Shaping a minibinder against a bacterial antitoxin domain

The surface this binder covers is a set of helices and adjoining loops on a bacterial antitoxin Xre/MbcA/ParS-like toxin-binding domain-containing protein. The binder is a helical miniprotein of 94 residues. Every structure here is computed, and every verdict on binding is inferred from those structures, never measured.

The target sequence: MALDHAAFAAFQSWEKVRAWLSEPNSQLDGACPEDATRSPAEFTKVMSILMSMRSHASTDFMSEIEV

The starting binder: SNYPKKGSEKWIKELIKFLMELEEEKLKDPNADEEIELGYELFGIVISYFLKDIKDKKLKKLLREVKKLMKEAVKNPKKRKELRKKLEEILALN

The predicted pose of the binder on its target:
Amino acid sequence: MALDHAAFAAFQSWEKVRAWLSEPNSQLDGACPEDATRSPAEFTKVMSILMSMRSHASTDFMSEIEV
Amino acid sequence: SNYPKKGSEKWIKELIKFLMELEEEKLKDPNADEEIELGYELFGIVISYFLKDIKDKKLKKLLREVKKLMKEAVKNPKKRKELRKKLEEILALN
């Protein structure tokens, strides 16, 4: 699955890949990434989320934000 | 978890449109290089998966060239121009 390998390039951990693919994501309106790849438009949205997670200065932003 | 194997050309064209829009947005952002680099890496992986199922020889050749150019275009503006031209060639296919 192309998304699995793309996510691994971003996270460098298969455990994080599996967790991310199966967790509801607020940027996907509560859909899981693995379910949000049924159309080209959904796939590009998921890809853009991966890109922002790695390129942002706070790469652990989702897991380390304490407010 | 399953990509549609049929319609890979439609998926490729939508991904290419997204990449071209990303490049245009990031030309105005001095912090864009890192995001572009990651985008090229991730899309290169995705293209390799779609190449396995593509039968059209012309499209397959263009996608191989795009994959190569993506790797080179990160820090070479001349290669980014070549990349955009190849992406436009793919979008023009019927």
């Amino acid at each position: 699955m192309a998304l699995d390998h793309a996510a691994f390039a971003a996270f460098q951990s298969w455990e994080k890949v599996r967790a991310w693919l199966s967790e509801p994501n607020s940027q996907l309106d509560g859909a899981c990434p693995e379910d949000a790849t049924r159309s080209p438009a959904e796939f590009t949205k998921v890809m853009s989320i991966l890109m922002s997670m790695r390129s942002h200065a706070s790469t652990d932003f989702m897991s380390e934000i304490e407010v | 978890s399953n990509y549609p194997k049929k319609g890979s050309e439609k998926w490729i064209k939508e991904l290419i449109k997204f990449l071209m829009e990303l490049e245009e947005e990031k030309l105005k952002d001095p912090n864009a290089d890192e995001e572009i680099e990651l985008g090229y890496e991730l899309f290169g992986i995705v293209i390799s998966y779609f190449l396995k199922d593509i039968k059209d020889k012309k499209l397959k050749k263009l996608l191989r060239e795009v994959k190569k150019l993506m790797k080179e275009a990160v820090k070479n503006p001349k290669k980014r121009k070549e990349l955009r031209k190849k992406l436009e060639e793919i979008l023009a296919l019927n």

Each trial edits the template, meaning the best design so far, and is compared with it. Edited residues always belong to the binder. The starting design has no reliably predicted position on the target.

True or false: arginine in place of Leu42, serine in place of Val46 and phenylalanine in place of Tyr49 strengthen predicted binding. False; it gets weaker. Neither design docks convincingly, so contacts cannot explain the result of these second-helix edits, and the template stays.

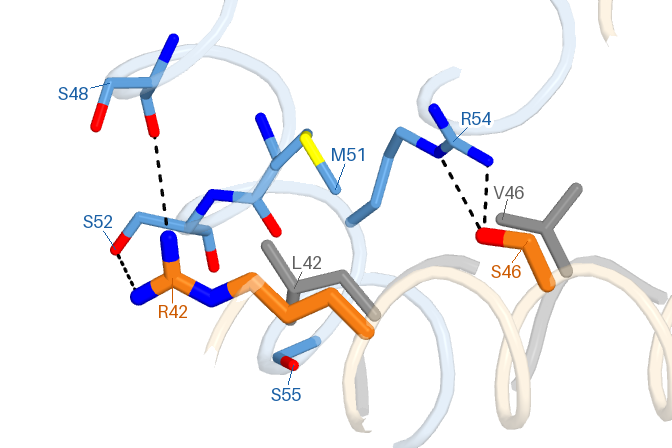
Arginine for Leu42 and serine for Val46 near the target's Met51 and Arg54, with the old binder overlaid on the new pose; old side chains are gray, new ones orange and target residues blue. In every panel, a dashed line is a polar contact in that particular model; the text goes by what most predictions agree on, which may be fewer bonds.

May I ask whether tyrosine in place of Phe50 is bad news for predicted binding? No, it is very good news, and this becomes the template. The binder now settles into a definite position, with Tyr50 of its second helix against the target's Ala2. The added hydroxyl may suit a partly exposed site, but no hydrogen bond appears to explain so large a gain.

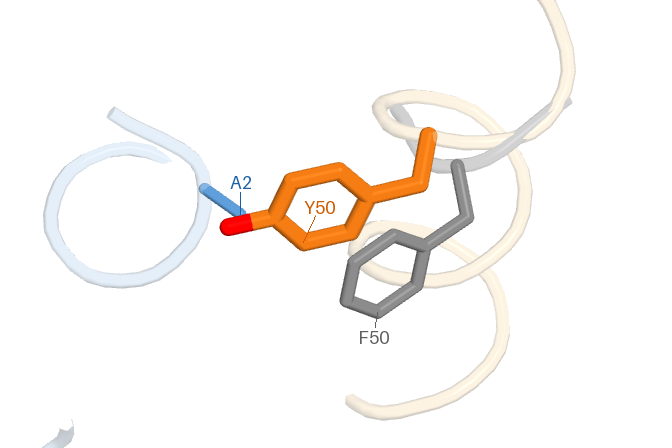
Tyrosine for Phe50 beside the target's Ala2.

Are histidine in place of Glu35 and methionine in place of both Phe43 and Ile45 tolerated? No, much predicted affinity is lost, along with any dependable docking. In the template, Glu35 lies against the target's Met51 and Ser52, Phe43 against its Thr44 and Met47, and Ile45 against its His5. Flexible methionines may support this second-helix face poorly, though no edit can be singled out.

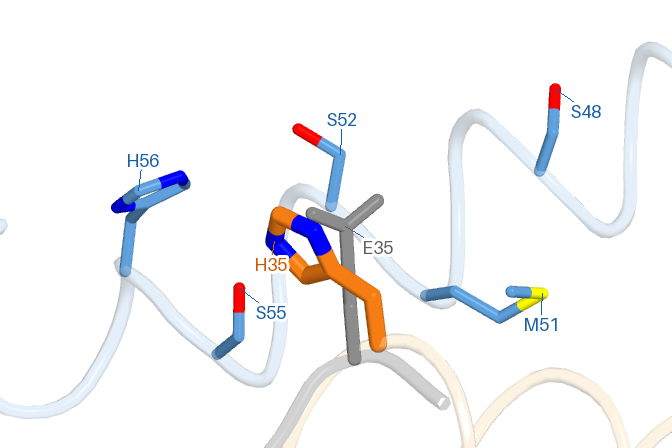
Histidine for Glu35, overlaid on the template's pose, near the target's Ser48, Met51 and Ser52.

Does a variant with phenylalanine in place of Leu15, valine in place of Leu19 and aspartate in place of Glu34 bind less well in the model? Yes, less well. In the first helix, Phe15 keeps the target's Phe43 but loses its Pro40, while Val19, like the leucine, only grazes its Thr44. The shorter Asp34 draws back from the target's Ser55. Contacts shift elsewhere too, suggesting a poorer overall fit.

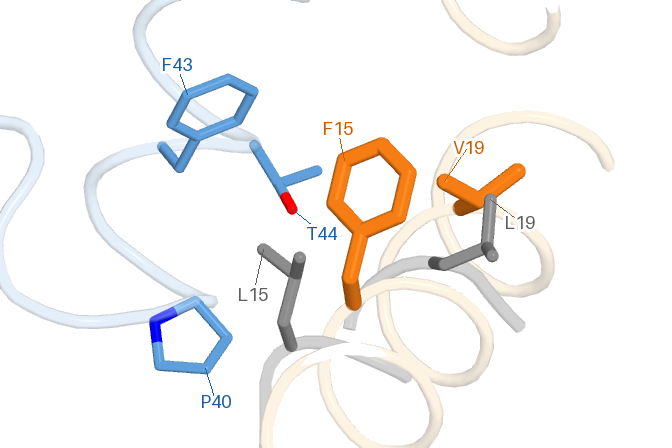
Phenylalanine for Leu15 and valine for Leu19, with the target's Pro40, Phe43 and Thr44.

Is a variant with aspartate in place of Glu41 and leucine in place of Ile45 worth synthesizing for tighter binding? No, it is predicted to bind far worse and has no settled position. Glu41 only brushes the target's Ala9 in the template, while Ile45 rests on its His5. Both edits preserve chemical character, so side-chain length or branching may matter here.

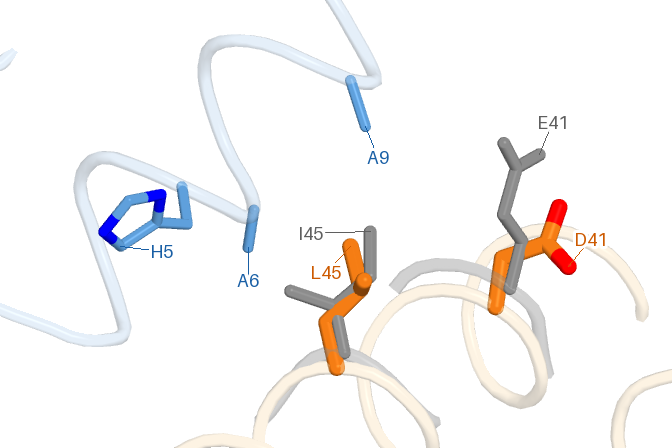
Leucine for Ile45 and aspartate for Glu41, overlaid on the template's pose, with the target's His5, Ala6 and Ala9.

True or false: isoleucine in place of Trp11, threonine in place of Phe18 and phenylalanine in place of Tyr49 strengthen computed binding. False; it gets much weaker, and the binder shifts. Ile11 still meets the target's Pro40 and Phe43 but cannot make tryptophan's hydrogen bond to its Arg38 backbone. Phe49 likewise lacks the hydroxyl that bonds to the target's Met1 backbone. Residue 18 leaves the target's Pro40, Ala41 and Thr44 for its Ser48 and Met51, and a new hydrogen bond to that serine evidently does not compensate.

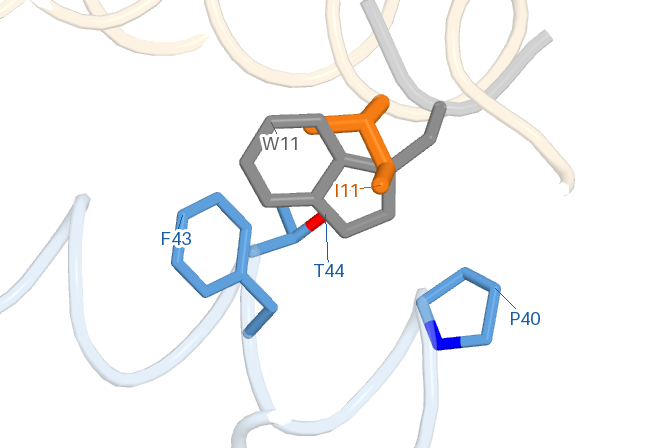
Isoleucine for Trp11 near the target's Pro40, Phe43 and Thr44, with the old binder overlaid on the new pose.

Are arginine in place of Glu41 and glutamate in place of Val46 bad news for predicted binding? Yes, very bad news, and the docking becomes uncertain. The template's Val46 nestles among the target's Ala2, Phe43 and Met47, where burying a charge is probably costly. The charge reversal near the target's Ala9 could also contribute.

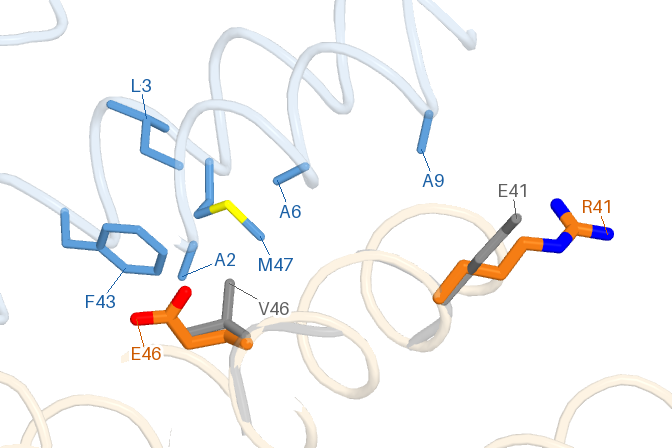
Glutamate for Val46 and arginine for Glu41, with the target's Ala2, Ala9, Phe43 and Met47.

Are glutamate in place of Tyr3 and methionine in place of Leu38 tolerated? Yes, with predicted affinity about unchanged, so the template stays. In the opening loop, Glu3 keeps tyrosine's contacts with the target's Arg38 and Ser39 and adds a salt bridge to that arginine. Met38 touches the target's Met51 and Arg54, as leucine does. An extra salt bridge need not bring a net gain.

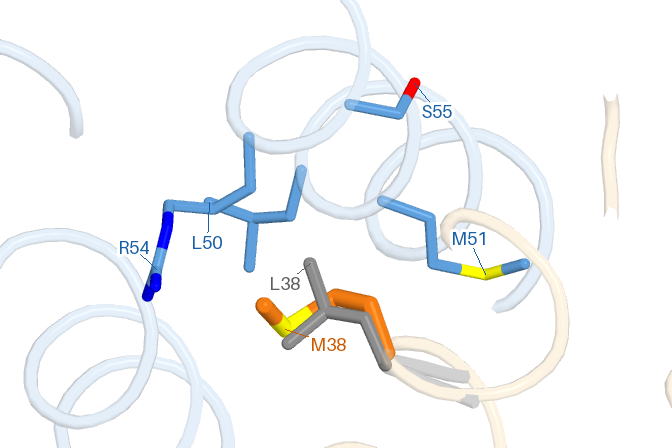
Methionine for Leu38, with the target's Leu50, Met51 and Arg54.

Does a variant with asparagine in place of Phe18 and phenylalanine in place of Leu38 bind less well in the model? No, it binds better and becomes the template. Phe38 retains the target's Met51 and Arg54 and also reaches its Ala9, Ala10 and Leu50, so the broad ring plausibly fills space that leucine and methionine leave open. Asn18 keeps the target's Thr44 and trades packing against its Pro40 and Ala41 for a hydrogen bond to the Pro40 backbone. The credit cannot be divided between the edits.

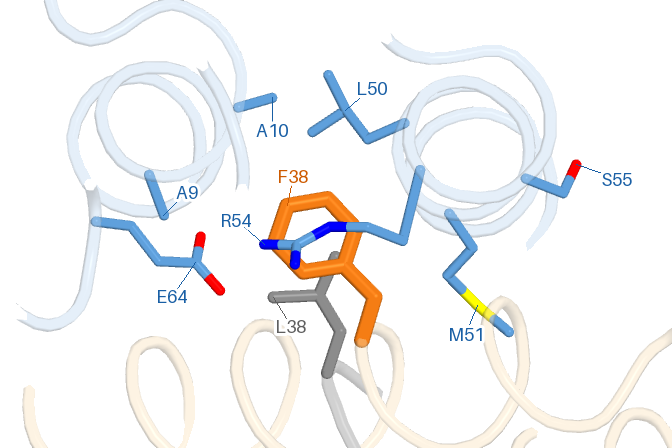
Phenylalanine for Leu38 among the target's Ala9, Ala10, Leu50, Met51 and Arg54.

Is a variant with tryptophan in place of Tyr3, tyrosine in place of Phe43 and arginine in place of Ile45 worth making? No, it is expected to bind far worse. Trp3 leaves the target's Arg38 and Ser39 for its Pro40 and Phe43, and the binder's Lys6 loses a hydrogen bond to the target's Thr37. Tyr43 still meets the target's Met47, but Arg45 abandons its His5 and Ala6 for Ala9. The larger side chains seem to disrupt an established fit.

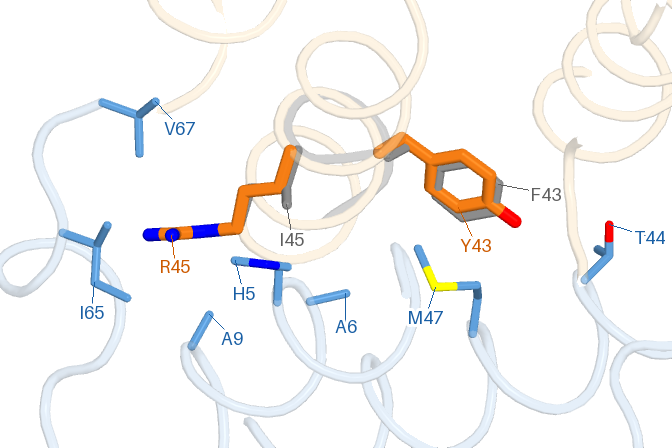
Arginine for Ile45 and tyrosine for Phe43, with the target's His5, Ala6, Ala9 and Met47.

True or false: aspartate in place of Glu9 and valine in place of both Ile90 and Leu93 strengthen predicted binding. True, it improves, and all three edits enter the template. They sit in the first helix, fourth helix and tail, with no lasting target contact before or after. The contacts therefore leave this gain unexplained.

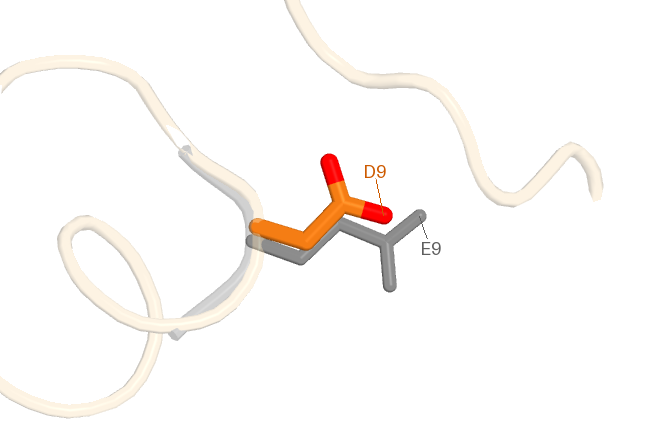
Aspartate for Glu9, with the old binder overlaid on the new pose and no target residue close enough to draw.

Might I ask whether arginine in place of Leu42, this time alone, is bad news for modelled binding? Yes, very bad news. Leucine fits against the target's Ala6, Leu50 and Met51. Arginine keeps the target's Ala6, reaches its Ala10 and hydrogen-bonds to its Leu50 backbone, but the binder's Phe38 loses the target's Ala9 and Ala10. A long, charged side chain probably suits this nonpolar patch poorly and displaces the neighboring ring.

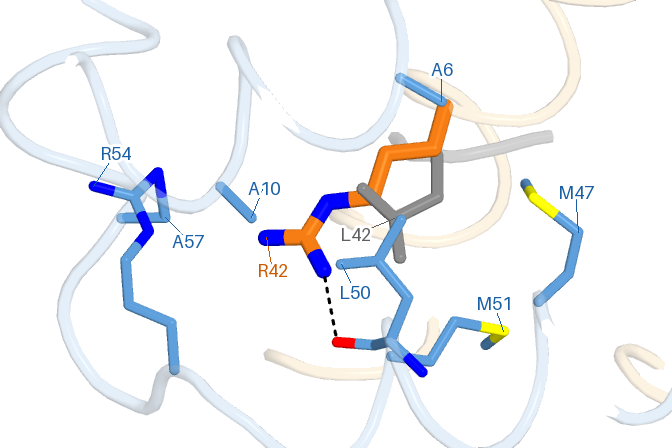
Arginine for Leu42, with the target's Ala6, Ala10, Leu50 and Met51.

Are glutamine in place of Glu35, serine in place of Asp56 and methionine in place of Leu87 tolerated? Yes, predicted affinity is about the same, and the template stays. Gln35 preserves glutamate's shape and its contacts with the target's Met51 and Ser52. The other edits, in a loop and the fourth helix, make no steady contact with the target.

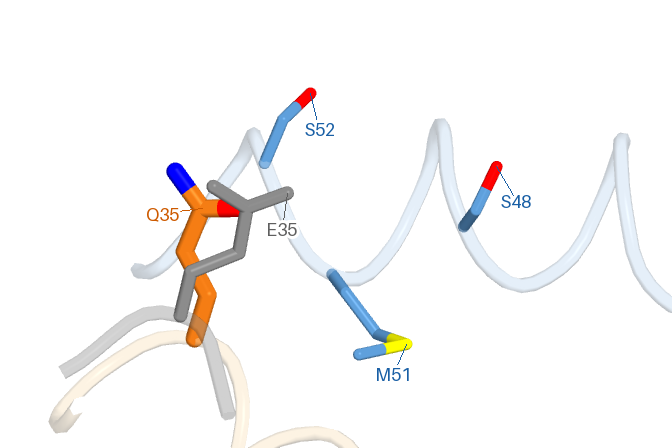
Glutamine for Glu35, with the target's Ser48, Met51 and Ser52.

Does a variant with valine in place of Leu91 bind less well in the model? No, about as well, and the template is kept. Neither side chain at this fourth-helix site engages the target. The hydrogen bond from the binder's Asn18 to the target's Pro40 disappears, which suggests it is dispensable.

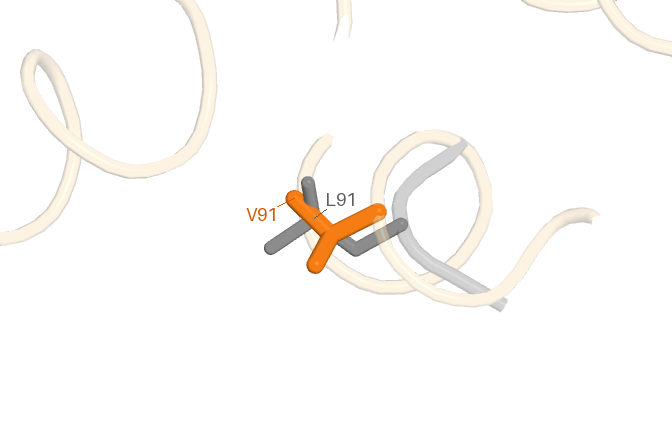
Valine for Leu91, with no target residue close enough to draw.

Is a variant with valine in place of Glu35 and glutamate in place of Tyr50 worth synthesizing? No, it is predicted to bind worse. The short Val35 keeps the target's Met51 but loses its Ser52, and Glu50 scarcely reaches the Ala2 that tyrosine covers. The binder's Lys6 and Tyr49 also lose their hydrogen bonds to the target's Thr37 and Met1. Despite new bonds elsewhere, both ends of the second helix seem less well seated.

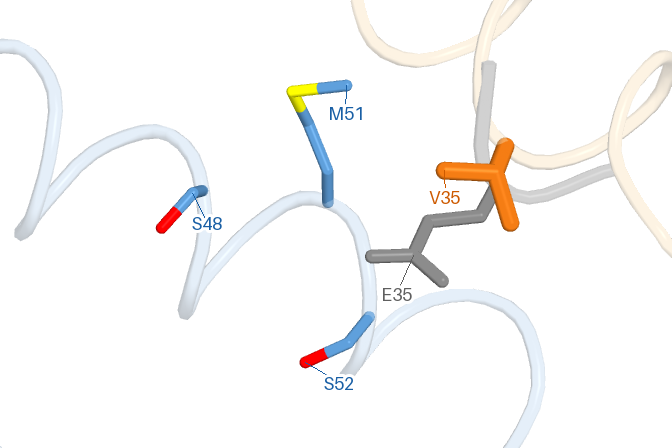
Valine for Glu35, with the target's Ser48, Met51 and Ser52.

True or false: glutamine in place of Glu35, by itself, strengthens predicted binding. False; it is essentially unchanged, so the template stays. Contacts with the target's Met51 and Ser52 persist, implying that this site does not need a negative charge. The Asn18 hydrogen bond again lapses without evident cost.

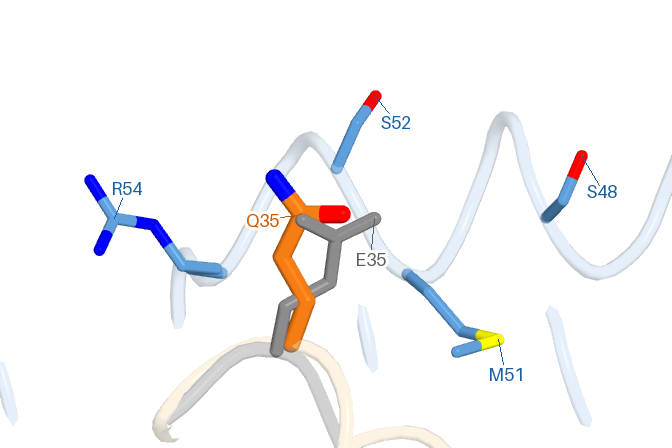
Glutamine for Glu35, with the target's Ser48, Met51, Ser52 and Arg54.

Is phenylalanine in place of Lys6 bad news for computed binding? Yes, very bad news. From the opening loop, lysine lies against the target's Thr37 and hydrogen-bonds to both its side chain and its backbone. Phenylalanine's ring cannot offer those bonds and meets the target's Phe43 instead. The loop appears to need its polar anchor.

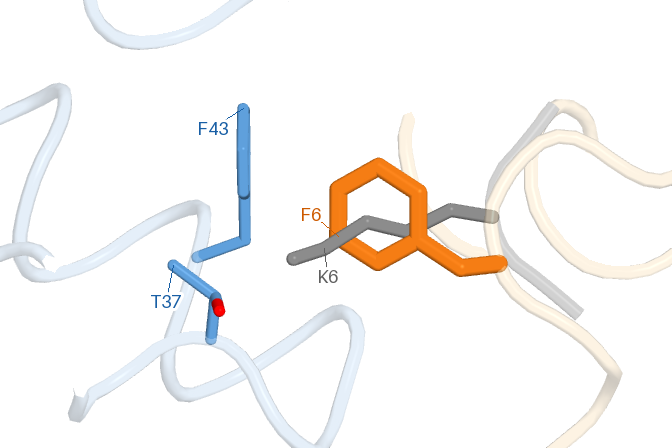
Phenylalanine for Lys6, with the target's Thr37 and Phe43.

Are methionine in place of Asn18, leucine in place of Phe43 and leucine in place of Val74 tolerated? No, predicted affinity is lost. Met18 gives up the backbone hydrogen bond and lies against the target's Pro40, Ala41 and Thr44. Leu43 hardly reaches the target's Met47, and the binder's Leu42 and Val46 lose the target's Met51 and Ala2, respectively. With residue 74 off the interface in the third helix, looser second-helix packing is a plausible cause, though unproven.

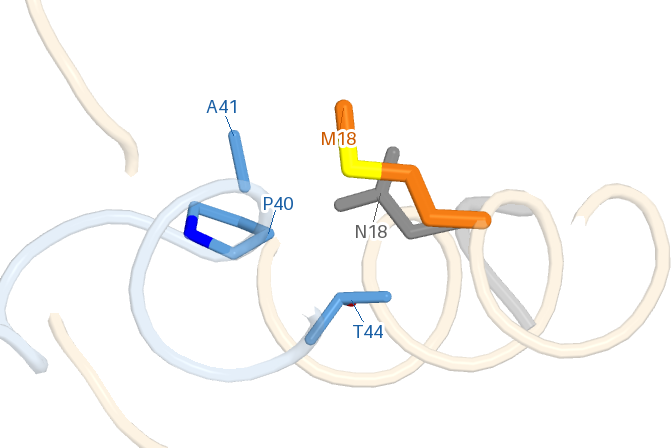
Methionine for Asn18, with the target's Pro40, Ala41 and Thr44.

The best design carries Asp9, Asn18, Phe38, Tyr50, Val90 and Val93. It has a confidently modelled interface and is predicted to bind far better than the start.

Its sequence: SNYPKKGSDKWIKELIKNLMELEEEKLKDPNADEEIEFGYELFGIVISYYLKDIKDKKLKKLLREVKKLMKEAVKNPKKRKELRKKLEEVLAVN

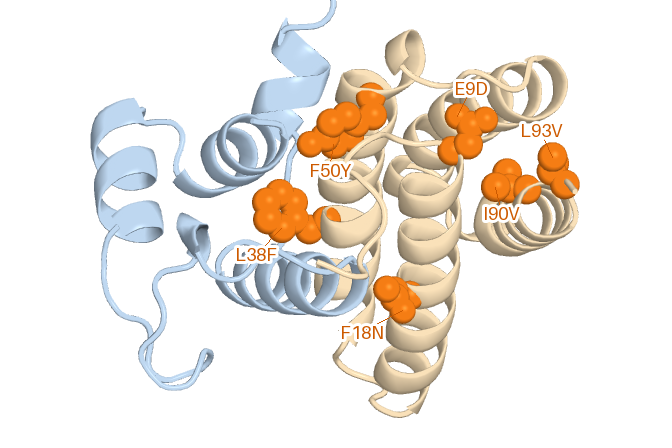
The final complex, with the target pale blue, the binder pale orange and side chains that differ from the start as orange spheres.

The predictions favor a largely nonpolar second helix on the binder. Phe38 and Leu42 cover the patch around the target's Ala6, Ala10, Leu50 and Met51, while Phe43, Ile45 and Val46 fit against its Met47, His5 and Ala2. Tyrosines at binder positions 49 and 50 cover the start of the target's chain, and position 35 accepts glutamate or glutamine. From the first helix, Trp11 and Leu15 meet the target's Phe43, with Asn18 and Leu22 beside its Thr44. In the opening loop, Lys6 supplies hydrogen bonds to the target's Thr37.

The clearest things to avoid, on these predictions, are arginine at binder position 42 and phenylalanine at position 6. Charged residues at 45, 46 and 50, and replacements for the binder's Phe43, also look unfavorable, though they are tested only alongside other edits. A new hydrogen bond or salt bridge is no guarantee of better predicted binding, especially when it comes at the expense of nonpolar packing.